# Reading a nanobody interface on a DipZ domain

A leucine on a β-strand, flanked by a threonine and a tyrosine, marks the site examined here on the DipZ thioredoxin-like C-terminal domain-containing protein from Streptomyces. The binder was a nanobody (VHH), and each mutant was compared with the current lead, the best design up to that point. All structures were predicted, and every verdict on binding was computed from them rather than measured.

Target sequence: MDDLTADRTPEAYLSNLRIRGCVGTPLVDDKPTAYSFPQGSLPLDKLSLDGTWTAGYEHFVAGPDARLAFAYRAKNANLVLAGTGKVTVFVNGETTRTIDVSGSPTLYRLTDDRSARNAHLELRLDEGLQAYAFTFG

Starting nanobody: QVQLQESGGGLVQPGGSLRLSCAASGFTVYDSFMSWVRQAPGEGREWVSSIIPGSDITYYADSVKGRFTIARDNVKNTLYLLMDSLKSDDTAVYYCARLNPDETPSWSWGQGTQVTVSS

Folding the sequences together gives this model.
Amino acid sequence: MDDLTADRTPEAYLSNLRIRGCVGTPLVDDKPTAYSFPQGSLPLDKLSLDGTWTAGYEHFVAGPDARLAFAYRAKNANLVLAGTGKVTVFVNGETTRTIDVSGSPTLYRLTDDRSARNAHLELRLDEGLQAYAFTFG
Amino acid sequence: QVQLQESGGGLVQPGGSLRLSCAASGFTVYDSFMSWVRQAPGEGREWVSSIIPGSDITYYADSVKGRFTIARDNVKNTLYLLMDSLKSDDTAVYYCARLNPDETPSWSWGQGTQVTVSS
């Protein structure tokens, strides 16, 4: 029987210096850049960007058509977000919720399952939103 | 029940230092998303710093980076804001805030502690 904490996806920093496990288009520091999801399935514990993003040291800023994909294993996935706008959450290809983001950096629960599972997360973020870090529980 | 009580504010000269404390009960600081927020007279609330639950990951507003440090003492269940190189623009009431674990994000706030930076 696997220990939930032993197999859980580790925290992921959305930082042009500290990020680990970002695949697809190489990050470009501190300027708006168009990204594309890689072809094929995303490996476990990896994330990728699509659309326009500005990759900063402490957070990534969503530009036009910004999307983020993350293949994770956990009971819940959470993201620290700031700014004003909406995030649409897709799990395994299905829309599950829309989150209203406002104000200073705050931790938002993206998914919350009864038990840990492997899942493919896709987020669509309104332009201007600042994304800081994923945590998993 | 959740309670937050700030202390450590006061009058200090520019360039001085203060340590603010936030004594917490009804929850564990280490397991909570915690923030410091300040409000100057006649202004809206301004986010200052946050610390992520279960980790040492911290974030700071640009206006305080390099001068302020958020920290916690898990034995005392207390959040701190260490403030160095204080300037007049830092004059404000400082609030400790805890993100509640509810489905809809909501915050629990303390009463605040006044910091006045003046020569």

Numbering is sequential along each chain rather than by an antibody scheme. Mutations always refer to the nanobody, and both chains happen to have a Pro105.

## 1. Phe33Ser and Ile57Val

Phe33 in CDR1 lay against target Val80, Pro105, Thr106 and Leu107, while Ile57 in CDR2 met target Tyr13. The mutant scored far below the starting design. It could not be placed reliably on the target, plausibly because both replacements removed nonpolar surface.

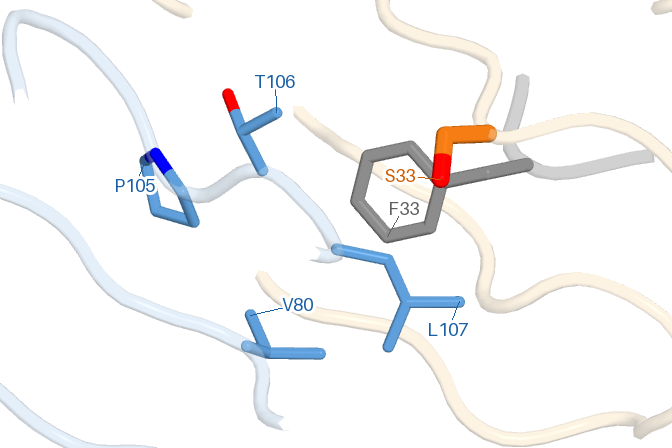
Phe33Ser beside target Val80, Pro105, Thr106 and Leu107, with the old side chain gray, the new one orange and target residues blue. Only one of the repeated predictions is pictured each time, with dashes for its possible hydrogen bonds; some don't hold up in repeat predictions, and the text doesn't count them.

## 2. Phe33Ile and Ser55Met

Phe33 covered the same patch, and Ser55 in CDR2 grazed target Glu11. This mutant was expected to be a much weaker binder. No dependable binding mode emerged. Branched isoleucine may be a poor substitute for a flat ring, though the methionine could also have contributed.

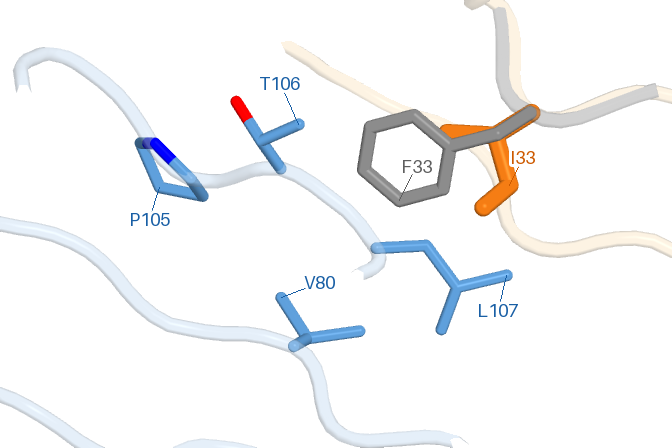
Phe33Ile, laid onto the earlier design's pose, with target Val80, Pro105, Thr106 and Leu107.

## 3. Pro105Ile

The nanobody's Pro105, in CDR3, rested on target Tyr108. The mutation was predicted to be neutral and was not kept. Isoleucine met the same tyrosine, suggesting that another nonpolar side chain could do proline's job.

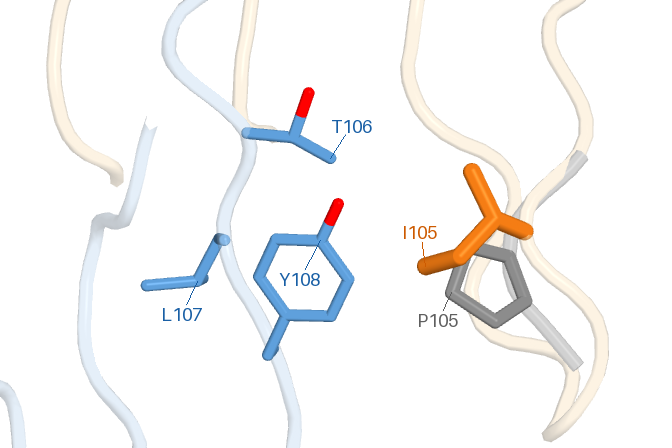
Pro105Ile with target Thr106, Leu107 and Tyr108.

## 4. Ser55Val and Leu99Gln

Ser55 brushed target Glu11, and Leu99 in CDR3 sat against target Thr106 and Leu107. The pair came out ahead in the prediction and became the current lead.

Gln99 still leaned on target Leu107 and also hydrogen-bonded to its backbone. Val55 only skimmed target Glu11 and Tyr13, while nanobody Pro105 gained contact with target Thr106. An amide satisfying a strand's backbone is an attractive explanation, although the two mutations were not separated.

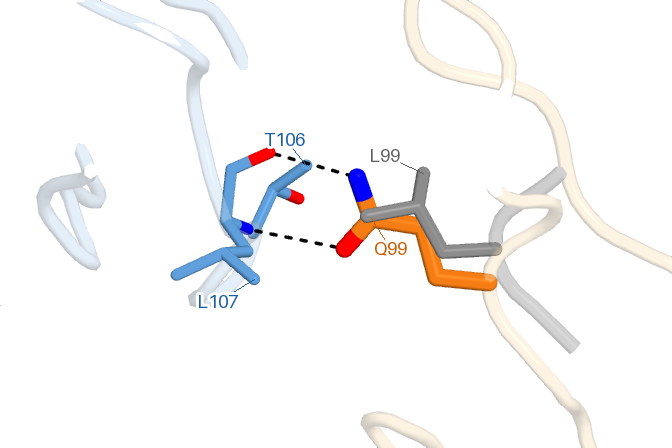
Leu99Gln with target Thr106 and Leu107.

## 5. Phe33Met and Gln99Ile

Phe33 now covered target Val80, Pro105 and Thr106, and Gln99 bonded to target Leu107. These mutations were expected to reduce affinity. Met33 kept the patch and added target Leu107, but Ile99 touched only target Thr106. New CDR3 contacts, including a backbone hydrogen bond from Asp102 to target Arg109, apparently failed to compensate for losing the ring and the amide.

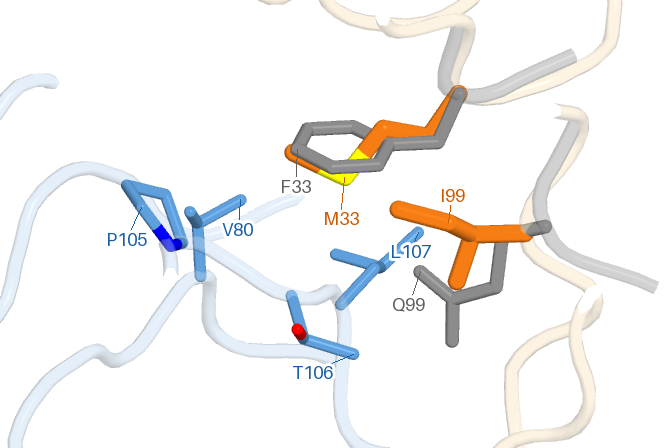
Phe33Met and Gln99Ile with target Val80, Pro105, Thr106 and Leu107.

## 6. Phe33Gln and Glu103Asp

Phe33 occupied its largely nonpolar patch, and Glu103 in CDR3 formed a salt bridge with target Arg97. The mutant fell far behind in the prediction.

The nanobody shifted: Gln33 met target Thr106 and bonded to the Leu107 backbone, Gln99 lost its hold there, and Asp103 found no steady partner. The new amide may have competed with Gln99, though the lost salt bridge could also have mattered.

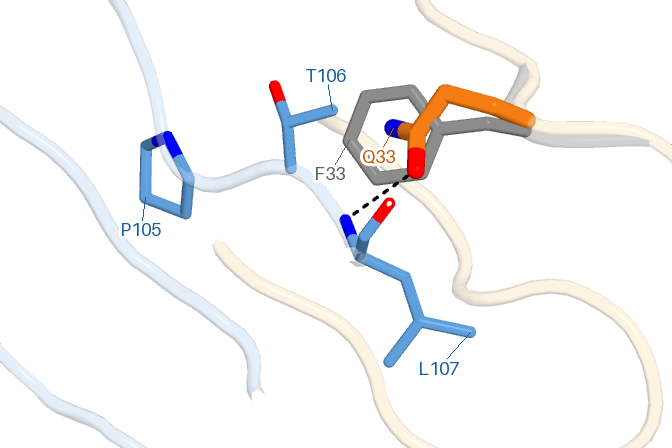
Phe33Gln, with the old binder laid onto the new pose, near target Pro105, Thr106 and Leu107.

## 7. Trp107Ser

Trp107 in CDR3 pressed against target Thr106. Replacing it with serine was predicted to be severely deleterious. No trustworthy pose remained, so the large indole probably supplied important packing, supported the shape of CDR3, or both.

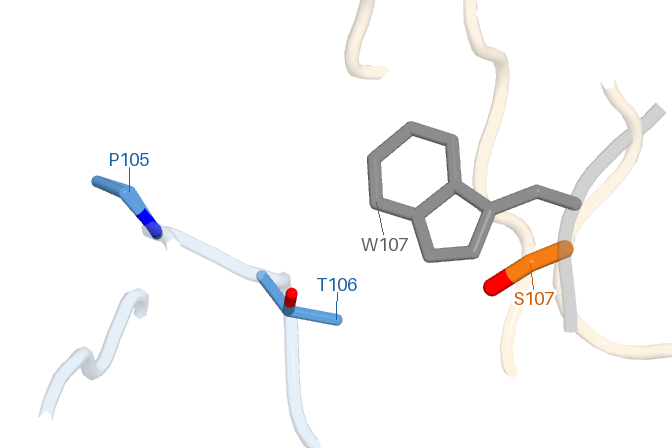
Trp107Ser with target Pro105 and Thr106.

## 8. Pro105Asn

In the current lead, nanobody Pro105 contacted target Thr106 and Tyr108. The asparagine mutant scored below it. Asn105 made only glancing contact with target Asp100, Ser102 and Tyr108, although Val55 settled on target Glu11 and Thr104 on target Tyr108. Since isoleucine had been tolerated, lost nonpolar packing seemed a likelier cause than lost rigidity.

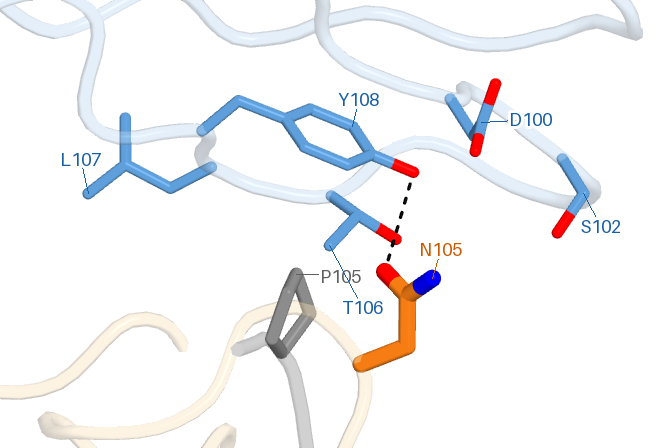
Pro105Asn with target Asp100, Ser102, Thr106, Leu107 and Tyr108.

## 9. Ile52Leu and Tyr59Phe

In CDR2, Ile52 lightly touched target Val80 and Thr135, while Tyr59 lay against target Glu58 and Tyr132. Together the mutations were expected to enhance affinity, and both were carried forward.

Leu52 packed against target Thr135, Phe59 against target Tyr13, Tyr132 and Ala133, and Pro53 against target Leu107. A closer CDR2 fit may have helped, but this comparison could credit neither mutation alone.

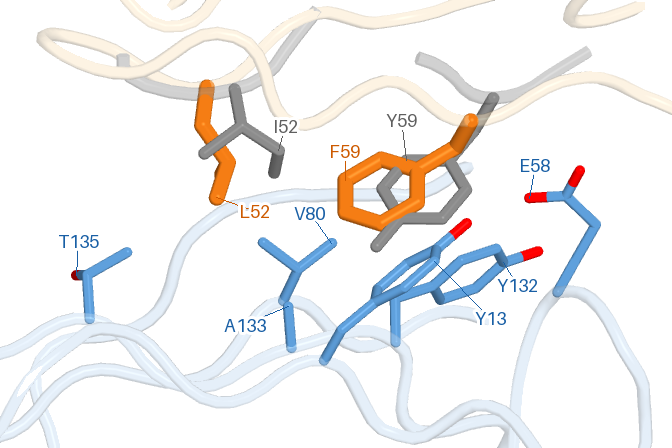
Tyr59Phe and Ile52Leu with target Tyr13, Glu58, Val80, Tyr132, Ala133 and Thr135.

## 10. Gln99Ile

Gln99 supplied the hydrogen bond to the backbone of target Leu107. With isoleucine there, the design scored far below the current lead. Ile99 touched target Thr106 instead, and nanobody Trp107 lost its contact with that threonine. Isoleucine cannot make the side-chain hydrogen bond, and its branching may have disturbed nearby packing.

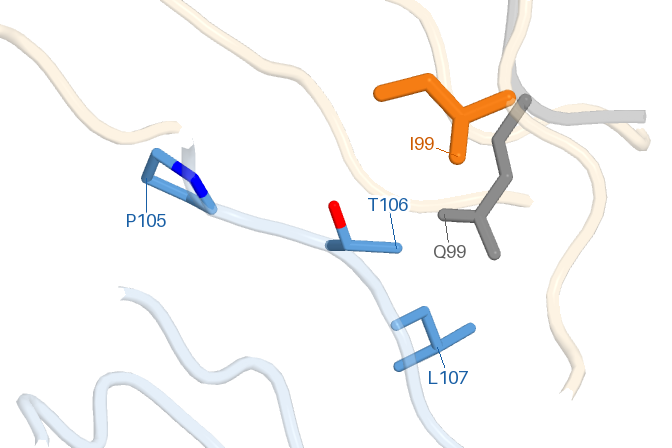
Gln99Ile with target Pro105, Thr106 and Leu107.

## 11. Phe59Tyr and Pro105Ala

Phe59 sat among target Tyr13, Tyr132 and Ala133, and nanobody Pro105 on target Thr106 and Tyr108. The mutant came out about level in the prediction, so the current lead stayed. Tyr59 returned to target Glu58 and Tyr132, while Ala105 scarcely reached proline's partners. Either both mutations mattered little or their effects cancelled.

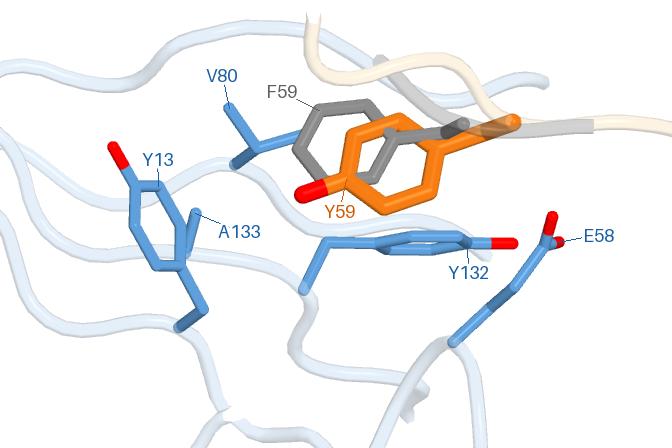
Phe59Tyr with target Tyr13, Glu58, Val80, Tyr132 and Ala133.

## 12. Gln99Asn

Gln99 engaged target Leu107 through both packing and a backbone hydrogen bond. Shortening it was predicted to be neutral, and glutamine was retained. Asn99 preserved both interactions while some CDR2 contacts rearranged, suggesting that the amide mattered more than its exact reach.

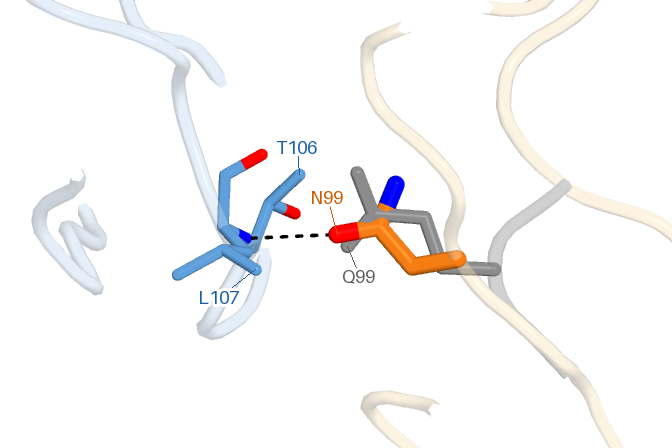
Gln99Asn with target Thr106 and Leu107.

## 13. Ile57Leu and Phe59Pro

Ile57 contacted target Glu11 and Tyr13, and Phe59 target Tyr13, Tyr132 and Ala133. A much weaker binder was predicted. Leu57 met target Tyr13 and Ala133, but Pro59 kept only Tyr132. Proline removes both the aromatic ring and a backbone NH, which could have cost packing and local structure, though the leucine may have shared responsibility.

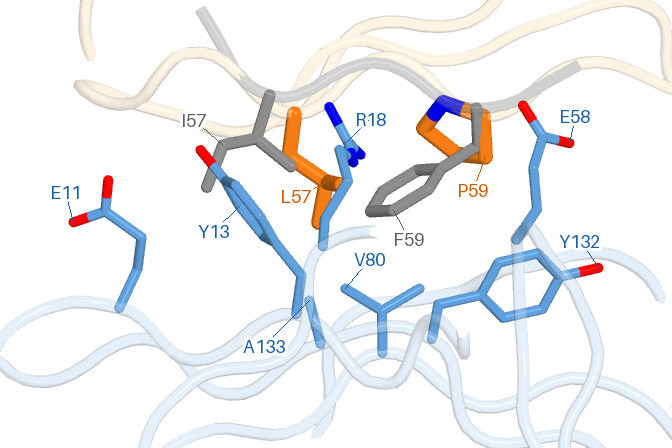
Phe59Pro and Ile57Leu with target residues including Glu11, Tyr13, Tyr132 and Ala133.

## 14. Phe59Tyr

Phe59, against target Tyr13, Tyr132 and Ala133, was now changed alone. The mutation was predicted to be beneficial, and this mutant became the current lead.

Tyr59 lay against target Glu58 and Tyr132, Leu52 moved from target Thr135 to Tyr13, and Ile57 reached target Arg18. The hydroxyl may suit the polar surroundings of Glu58. By inference, Pro105Ala had offset this gain in mutant 11, and Ile52Leu had driven the gain in mutant 9.

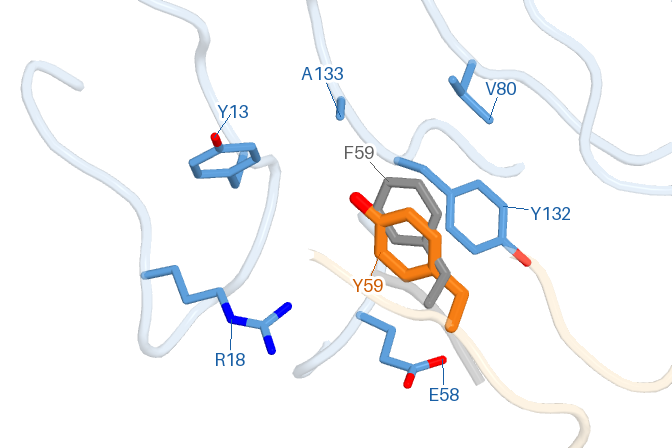
Phe59Tyr with target Tyr13, Arg18, Glu58, Val80, Tyr132 and Ala133.

## 15. Phe33Thr and Gln99Leu

Phe33 rested on target Val80, Pro105 and Thr106, next to the bond between Gln99 and target Leu107. The pair was expected to reduce affinity sharply. The nanobody had no convincing placement. Because the starting design had docked with Leu99, suspicion fell on the missing ring, although it was not tested alone.

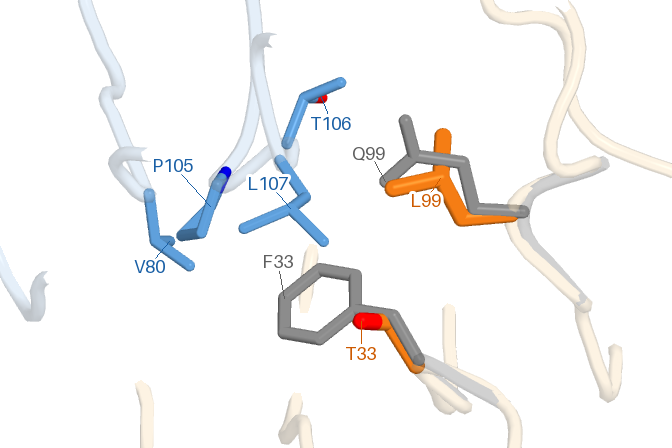
Phe33Thr and Gln99Leu, laid onto the earlier design's pose, with target Val80, Pro105, Thr106 and Leu107.

## 16. Leu52Val and Glu103Met

Leu52 leaned on target Tyr13, while Glu103 by now only grazed target Arg97. This mutant came out behind in the prediction. Val52 hardly reached target Val80 and Thr135, Met103 met target Arg109, and the backbone of nanobody Tyr60 lost a hydrogen bond to target Glu58. Valine may have been too short, but the lost charge at 103 could not be excluded.

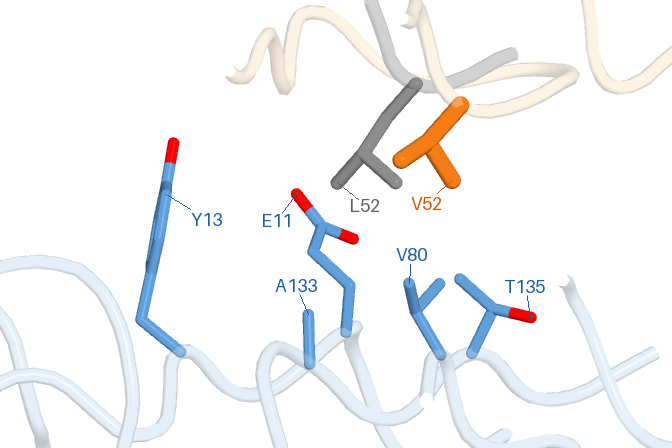
Leu52Val with target Glu11, Tyr13, Val80, Ala133 and Thr135.

## 17. Gln99Met

Gln99 still held the backbone of target Leu107. Methionine, though similar in size, scored far below it. Met99 packed against target Thr106 and Leu107 without the hydrogen bond, strengthening the inference that this position needed a polar partner for the backbone.

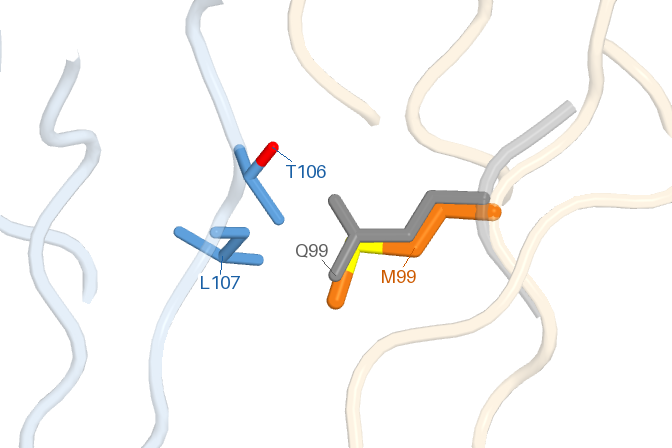
Gln99Met with target Thr106 and Leu107.

## 18. Val55Ala and Ile57Leu

Val55 skimmed target Glu11 and Tyr13, and Ile57 sat on target Tyr13 and Arg18. The combination was predicted to be strongly deleterious. Ala55 had no stable contact and Leu57 kept only target Tyr13, while Leu52 left that tyrosine and Tyr60 lost its bond to target Glu58. Modest changes of shape seemed to have unsettled CDR2 as a whole.

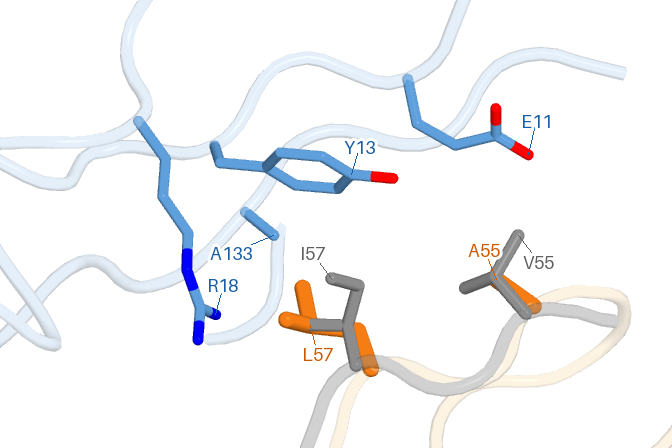
Ile57Leu and Val55Ala with target Glu11, Tyr13, Arg18 and Ala133.

## The final design and what the target favors

Mutant 14 was the best overall, differing from the start by Ile52Leu, Ser55Val and Leu99Gln. It was expected to be a far stronger binder than the starting design, and its interface was predicted with confidence.

Final nanobody: QVQLQESGGGLVQPGGSLRLSCAASGFTVYDSFMSWVRQAPGEGREWVSSILPGVDITYYADSVKGRFTIARDNVKNTLYLLMDSLKSDDTAVYYCARQNPDETPSWSWGQGTQVTVSS

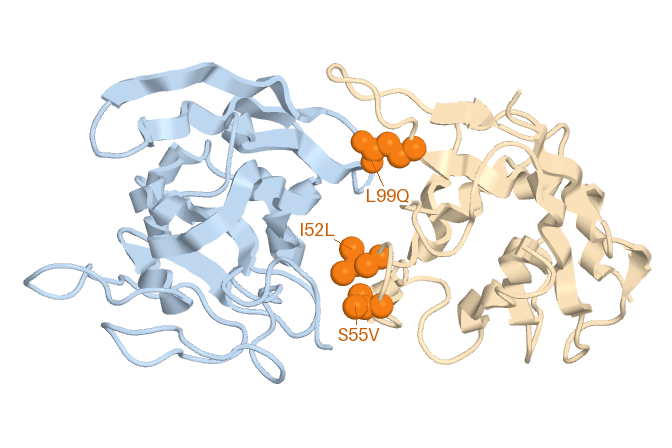
The final complex, with the target pale blue, the nanobody pale orange and side chains that differ from the start as orange spheres.

The predictions favored a binder that surrounded the target's Thr106–Tyr108 strand with nonpolar packing while offering its backbone a hydrogen bond. On the nanobody, that meant aromatic Phe33, bulky Trp107, proline or isoleucine at 105, and an amide at 99, either glutamine or asparagine, directed at target Leu107.

In CDR2, they favored Leu52 and Ile57 against target Tyr13, and Tyr59 against target Glu58 and Tyr132. Val55 was retained without its effect being isolated. The framework also contributed in the model: Trp47 covered target Ser104 and Pro105, while the Tyr60 backbone and a Lys65 salt bridge engaged target Glu58.

The predictions argued against nonpolar side chains at nanobody position 99, serine at 107, and asparagine or probably alanine at 105. Every mutant that replaced Phe33, Ile57 or Glu103, shortened Leu52 or put proline at 59 also scored lower, although those warnings came only from paired mutations.